Mutations in an antibody Fv against an RpiR-type helix-turn-helix domain

A lone tyrosine, set in a loop between helices rich in charged side chains, marks the site examined here. The target is an HTH rpiR-type domain-containing protein from Ramlibacter, possibly a single domain of it, and the binder is an antibody Fv. All structures and binding outcomes are computed; none is measured.

Target sequence: MLDRIRSMGPRLPPAERRVGELALKDPAAFSRWPVSEIAKRSGVSTPTVVRFCRSLGYDGLTDLKERLARMTSTEPPHGR

Starting Fv: VH: EVKLLESGPGLVQPSQTLSLTCTVSGFSLTDNIVSWVRQPPGKGLEWIAAITTYGLKLYNSALKSRLSINRDTSKSQVFLKMNSLQTEDTAIYFCTRRFQQSFLDYWGPGTMVTVSS VL: DIQMTQSPPSLSASLGDKVTITCQASQDVYDGLAWYQQKPGKAPRQLIRYASTLQLGTPSRFSGSGSGRDFSFSISNVASEDIASYYCLQDYDPRTFGAGTKLEIK

This is the structural model for those sequences.
Amino acid sequence: MLDRIRSMGPRLPPAERRVGELALKDPAAFSRWPVSEIAKRSGVSTPTVVRFCRSLGYDGLTDLKERLARMTSTEPPHGR
Amino acid sequence: EVKLLESGPGLVQPSQTLSLTCTVSGFSLTDNIVSWVRQPPGKGLEWIAAITTYGLKLYNSALKSRLSINRDTSKSQVFLKMNSLQTEDTAIYFCTRRFQQSFLDYWGPGTMVTVSS
Amino acid sequence: DIQMTQSPPSLSASLGDKVTITCQASQDVYDGLAWYQQKPGKAPRQLIRYASTLQLGTPSRFSGSGSGRDFSFSISNVASEDIASYYCLQDYDPRTFGAGTKLEIK
Repeated sequence: MLDRIRSMGPRLPPAERRVGELALKDPAAFSRWPVSEIAKRSGVSTPTVVRFCRSLGYDGLTDLKERLARMTSTEPPHGR
Repeated sequence: EVKLLESGPGLVQPSQTLSLTCTVSGFSLTDNIVSWVRQPPGKGLEWIAAITTYGLKLYNSALKSRLSINRDTSKSQVFLKMNSLQTEDTAIYFCTRRFQQSFLDYWGPGTMVTVSS
Repeated sequence: DIQMTQSPPSLSASLGDKVTITCQASQDVYDGLAWYQQKPGKAPRQLIRYASTLQLGTPSRFSGSGSGRDFSFSISNVASEDIASYYCLQDYDPRTFGAGTKLEIK
């Protein structure tokens, strides 16, 4: 998960890279923030946050956040 | 070359379960989202389900109770099941993909499903 | 789910006309809208993504505009090969097609 953000980061447009940098700094907080807070903290528009998720292959912010939440949880990763 | 191909039973009876397969080539299911879209004869397009790159399952809310989507990434196949078929489920069923920000850019030719006694 | 209200349901145009089709979303979809062409017996073909960005191979006489909830699609200089049904798709959350517009040449 986070490795995809790191590997894709240099290849993203500059605005999407700022979203990625925020996600890497604090993945747990990123997973809890609403899209508007992520946009504000990254200095980008709401569509840019959604585009960032899709550039990484996620359906959108909800898909990405569910994956991040599982990584920061004490629960084992879902299978399979 | 990106391709998608639907296969299914053609004719089914009401109350039976529809099973459809989308076989893909030229891309990986772990990097692409595959959707099912249907079209009743003479009518519009209806998005019905998708399976995402990490296996999240998405369903049209009106149909969700009757639908199940699954995949086998090693066989490059996506499967759709719809139970409790009715005549209103008669349609051409398409599979289509999205790569990152592309929207639904590649489509299969569709497979006709007729629900009739 | 997000509802897409597409107008009109059908259009009759002469060759060379400009025609316009609209879609209105029940809530903000930003620029998460695409336009599709479907000729009889064929799968849909994507013409436009992100409201206004033409796909490779889309003739320049096709155009799209709008953002948020209100979107337009236009064909300038309508040609006989443009006989088709046209659909908008919101792909913001998760996916909803408009009901479609059938274009006929009179």

Residues are numbered sequentially along each chain, with Fv residues labeled heavy or light. Each round is compared with the parent sequence, the best design up to that point.

Round 1 combines heavy R98T + light R95Y, removing arginines from CDR-H3 and CDR-L3. The starting Fv has no reliable placement on the target, so neither has assignable contacts. The variant is predicted to bind worse and is dropped. It too lacks a dependable pose, leaving no structural explanation.

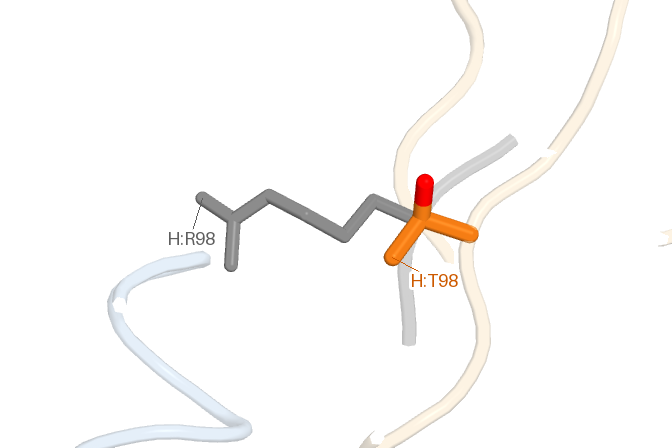
Heavy R98T, with the old binder laid onto the new pose and no target residue near enough to draw; close-ups show old side chains in gray, new ones in orange and target residues in blue. Each close-up shows one of several predicted models, with close polar atoms joined by dashes; the text follows the consensus of the predictions, so the two can differ.

Round 2 makes heavy Y54W in CDR-H2, where the tyrosine likewise has no defined partners. Computed binding goes up, and the variant becomes the parent sequence. A well-defined pose emerges, with heavy W54 lying against target Y58, D63, E66, R67 and R70 and hydrogen bonding to D63. The larger indole probably suits this patch because it can cover both the tyrosine and the hydrocarbon stems of the charged residues while donating a hydrogen bond.

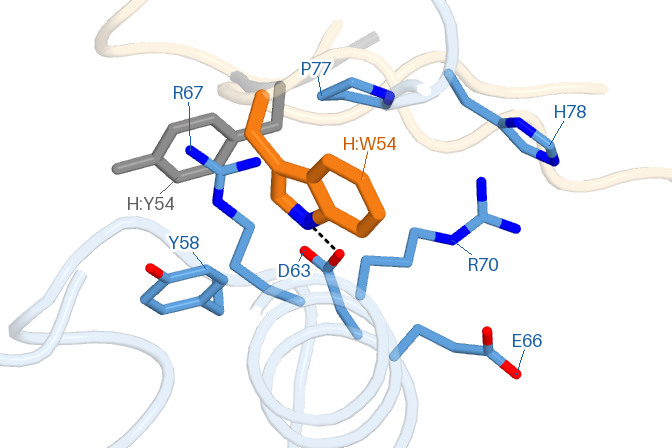
Heavy Y54W with target Y58, D63, E66, R67, R70, P77 and H78.

Round 3 tests heavy T30E + heavy W54Q. Heavy T30, in CDR-H1, makes no consistent target contact, whereas heavy W54 occupies the patch just described. The pair is predicted to destabilize the complex severely and is discarded. The pose becomes uncertain. Loss of the broad aromatic surface is the likelier cause, although the added glutamate may contribute.

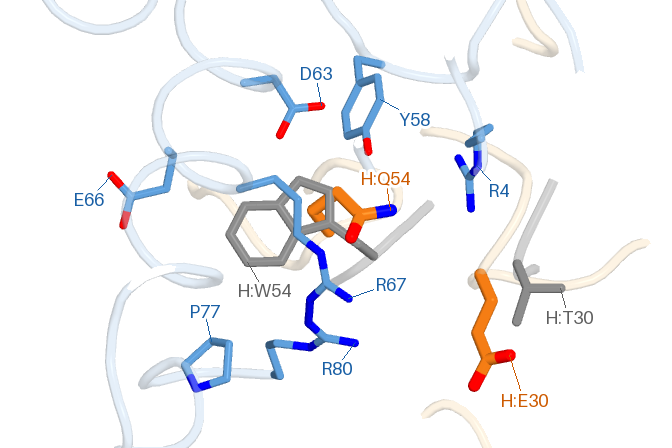
Heavy T30E + heavy W54Q with target residues including Y58, D63, E66 and R67.

In round 4, light R95Y is made alone. In the parent sequence, this arginine forms a salt bridge with target D59 but also lies near the like charge of target R54. Computed binding falls sharply, so the arginine stays. The variant has no reliable pose, suggesting that the salt bridge is worth more than any relief from repulsion.

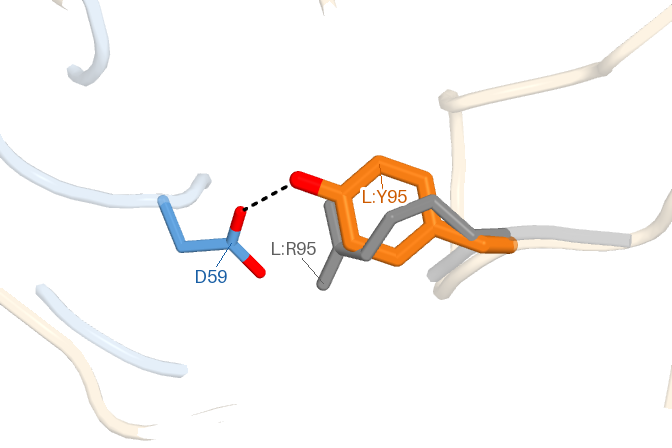
Light R95Y with target D59.

Round 5 pairs heavy K57D + light D31S. Heavy K57, in CDR-H2, only grazes target G79, while light D31, in CDR-L1, forms a salt bridge with target R51. Computed binding is essentially unchanged, and neither mutation is kept. Neither new side chain holds a persistent contact. The bridge to target R51 thus appears dispensable, unless the two mutations offset each other.

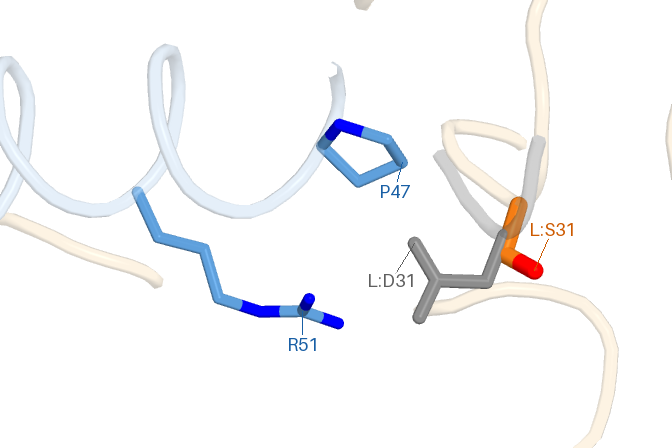
Light D31S with target P47 and R51.

Round 6 introduces light R95L, placing an aliphatic side chain where the arginine pairs with target D59. This variant is predicted to bind much worse and is set aside. Again the Fv cannot be placed with confidence. Leucine and tyrosine differ in shape but both lack a positive charge, which supports the inference that this position needs to complement the aspartate.

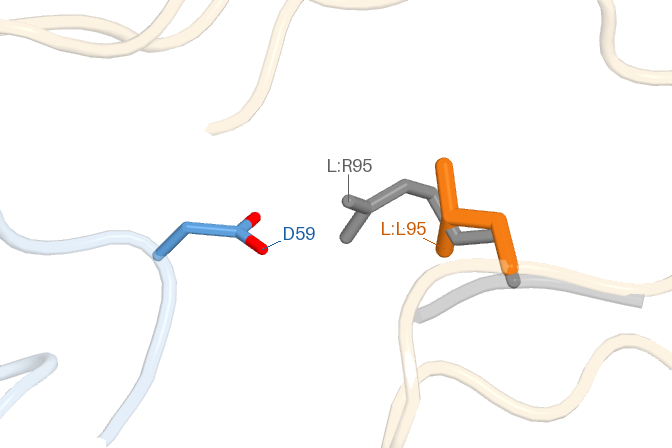
Light R95L with target D59, the variant laid onto the earlier design's pose.

Round 7 makes heavy L56I, swapping isomers at a CDR-H2 position that rests against target D63 and E66. The mutation is predicted to destabilize the complex, and leucine is retained. No dependable pose remains. Branching next to the backbone may fit this loop poorly, but the contacts do not establish a cause.

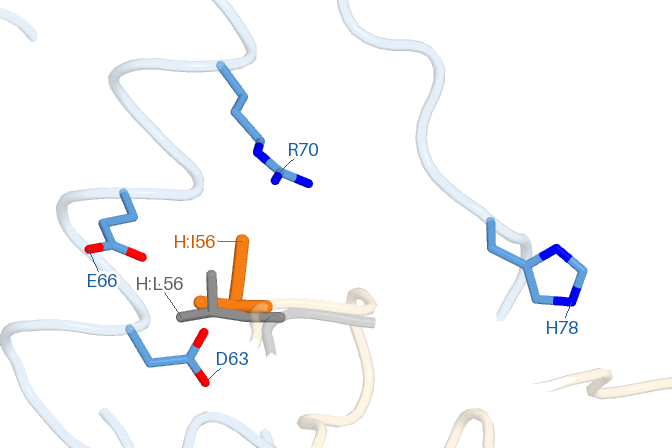
Heavy L56I with target D63, E66, R70 and H78.

Round 8 combines light G32D + light Y92Q. Light G32, in CDR-L1, has no regular partner, and light Y92, in CDR-L3, lies against target V50. Computed binding goes up by a large margin, and both mutations enter the parent sequence. Light D32 forms a salt bridge with target R54, which light Q92 just brushes. Elsewhere, heavy Q101 settles against target R51, and light D93 comes near the like charge of target D59. Heavy R98 gives up its packing on target R54 and its salt bridge and backbone hydrogen bond with target D59. Supplying a carboxylate to an arginine that has Fv arginines nearby plausibly explains the gain, but neither mutation is tested alone, so the credit cannot be divided.

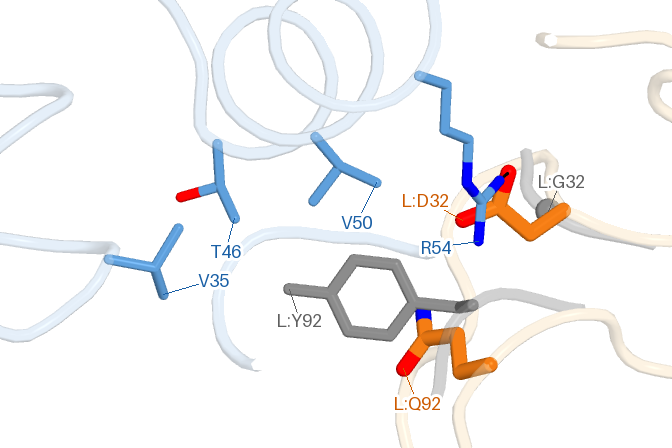
Light G32D + light Y92Q with target V35, T46, V50 and R54.

Round 9 tests heavy T53P in CDR-H2, where the threonine hydrogen bonds to the backbone of target G57. The variant is predicted to bind far worse and is not carried forward. Proline, which has no hydrogen bond donor, makes only marginal contact with that glycine. The adjacent heavy W54 trades its hydrogen bond to target D63 for one to target Y58 and loses its packing on target E66 and R70, while heavy R98 returns to target R54. Proline therefore seems both to remove a polar contact and to displace the tryptophan.

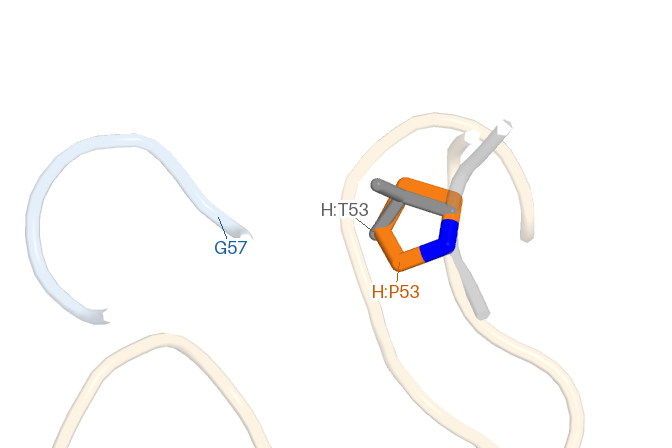
Heavy T53P with target G57.

Round 10 makes heavy W54Y + heavy Q100M. The tryptophan here contacts target Y58, E66, R67 and R70 and hydrogen bonds to target D63; the CDR-H3 glutamine hydrogen bonds to the backbone of target S55. Computed binding drops steeply, and the parent sequence stands. The pose is no longer well defined. This agrees with the preference for tryptophan over tyrosine in round 2, although the effect of methionine cannot be separated out.

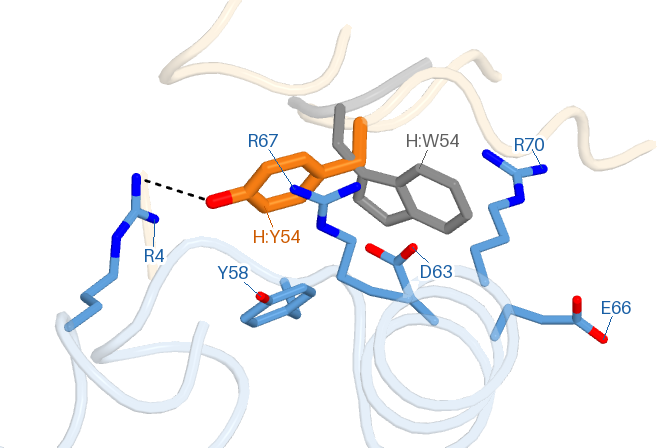
Heavy W54Y with target R4, Y58, D63, E66, R67 and R70.

Round 11 introduces heavy L56R, replacing the leucine that lies against target D63 and E66. The mutation is predicted to stabilize the complex and joins the parent sequence. Arginine keeps the packing on both acidic residues and adds a salt bridge to target D63. Heavy W54 also gains packing on target D63 and heavy R98 on target R54, while heavy T52 loses a hydrogen bond to target D63. A long, positive side chain likely suits this acidic surface because it preserves leucine's contacts and also complements the charge.

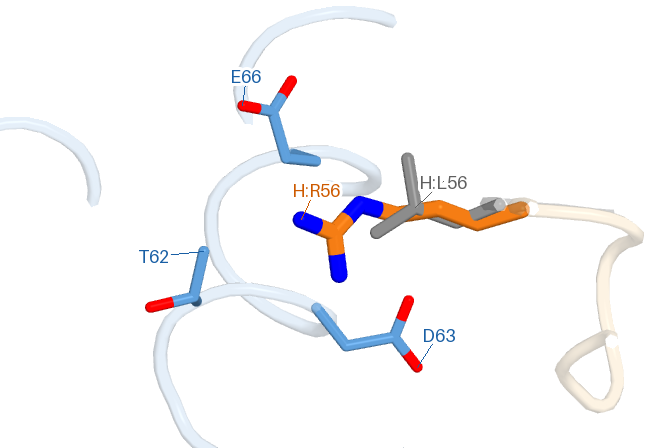
Heavy L56R with target T62, D63 and E66.

In round 12, heavy R98Q neutralizes an arginine that rests on target R54 despite their like charges. The variant is predicted to bind worse, so heavy R98 remains. Glutamine scarcely reaches target R54 or D59. Arginines can stack against each other, and the lost packing may outweigh the reduced repulsion, particularly with acidic residues nearby.

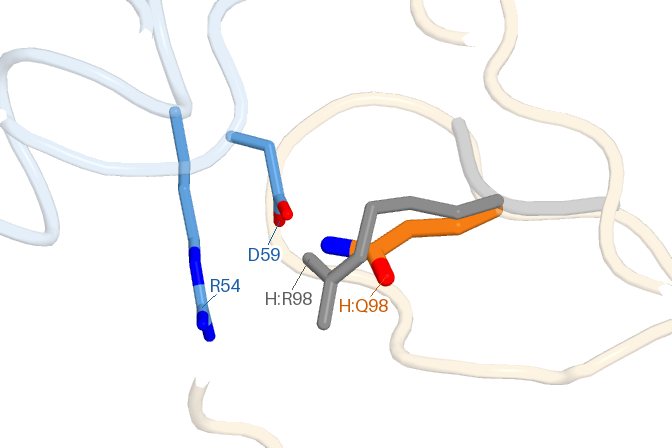
Heavy R98Q with target R54 and D59.

Round 13 makes heavy R56W, exchanging the arginine that contacts target E66 and bridges to target D63 for a large aromatic residue. Computed binding goes down, and the mutation is dropped. Tryptophan still lies against both acids and extends to target R70, but it cannot form the salt bridge. The extra surface apparently does not compensate for the charge.

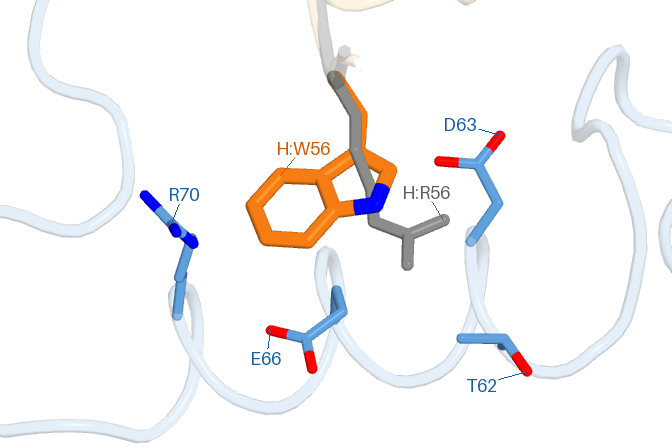
Heavy R56W with target T62, D63, E66 and R70.

Round 14 tests heavy R56S, putting a small polar residue in place of the same arginine beside target D63 and E66. This mutation is predicted to destabilize the complex, and arginine is kept. Serine makes only glancing contact with the two acids, probably lacking both the reach to pack and the charge to pair with them.

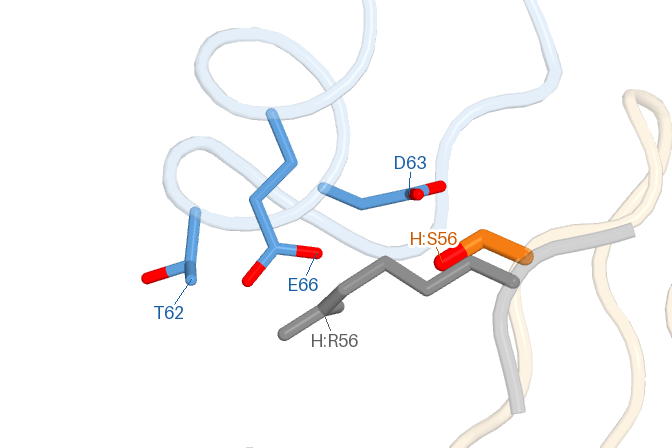
Heavy R56S with target T62, D63 and E66.

Round 15 introduces heavy Q100K, where the glutamine packs against target S55 and hydrogen bonds to its backbone. The variant is predicted to bind about as well as the parent sequence, which is left unchanged. Lysine preserves the packing without the hydrogen bond, suggesting that this bond is not essential when a long polar side chain fills the space.

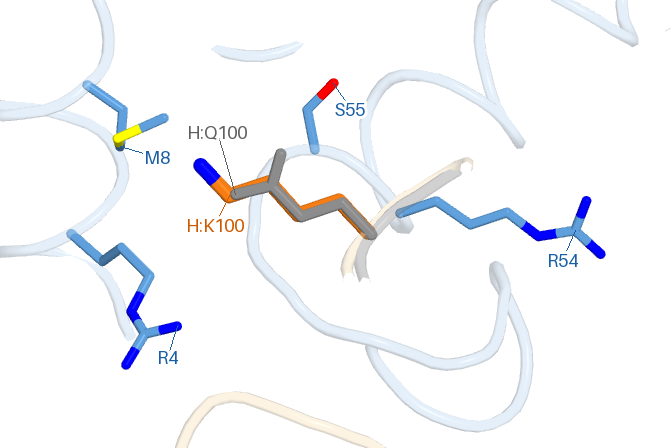
Heavy Q100K with target R4, M8, R54 and S55.

The best design overall is the round 11 variant, carrying heavy Y54W + heavy L56R + light G32D + light Y92Q. It is predicted to bind far better than the starting Fv, with a confidently modeled interface.

Final Fv: VH: EVKLLESGPGLVQPSQTLSLTCTVSGFSLTDNIVSWVRQPPGKGLEWIAAITTWGRKLYNSALKSRLSINRDTSKSQVFLKMNSLQTEDTAIYFCTRRFQQSFLDYWGPGTMVTVSS VL: DIQMTQSPPSLSASLGDKVTITCQASQDVYDDLAWYQQKPGKAPRQLIRYASTLQLGTPSRFSGSGSGRDFSFSISNVASEDIASYYCLQDQDPRTFGAGTKLEIK

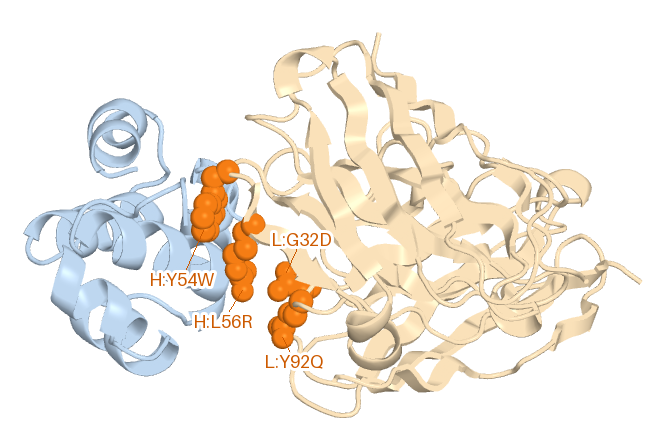
The final complex, with the target in pale blue, the Fv in pale orange and side chains that differ from the start as orange spheres.

Against this target, the predictions favor an aromatic anchor supported by complementary charges. CDR-H2 does best with tryptophan at heavy 54, spanning target Y58 and the D63 to R70 helical face; threonine at heavy 53, hydrogen bonding to the target G57 backbone; and arginine at heavy 56, pairing with target D63. Target D59 calls for the arginine at light 95. Target R54 is met by aspartates at light 91 and 32, the latter favored in combination with glutamine at light 92, and by the packing of heavy R98. Light 31 and heavy 57 and 100 appear more tolerant, on limited evidence.

The predictions argue against smaller residues at heavy 54, proline at heavy 53, and isoleucine, tryptophan or serine at heavy 56. They also disfavor neutral replacements for light R95 and heavy R98, even though both sit near a like charge on the target.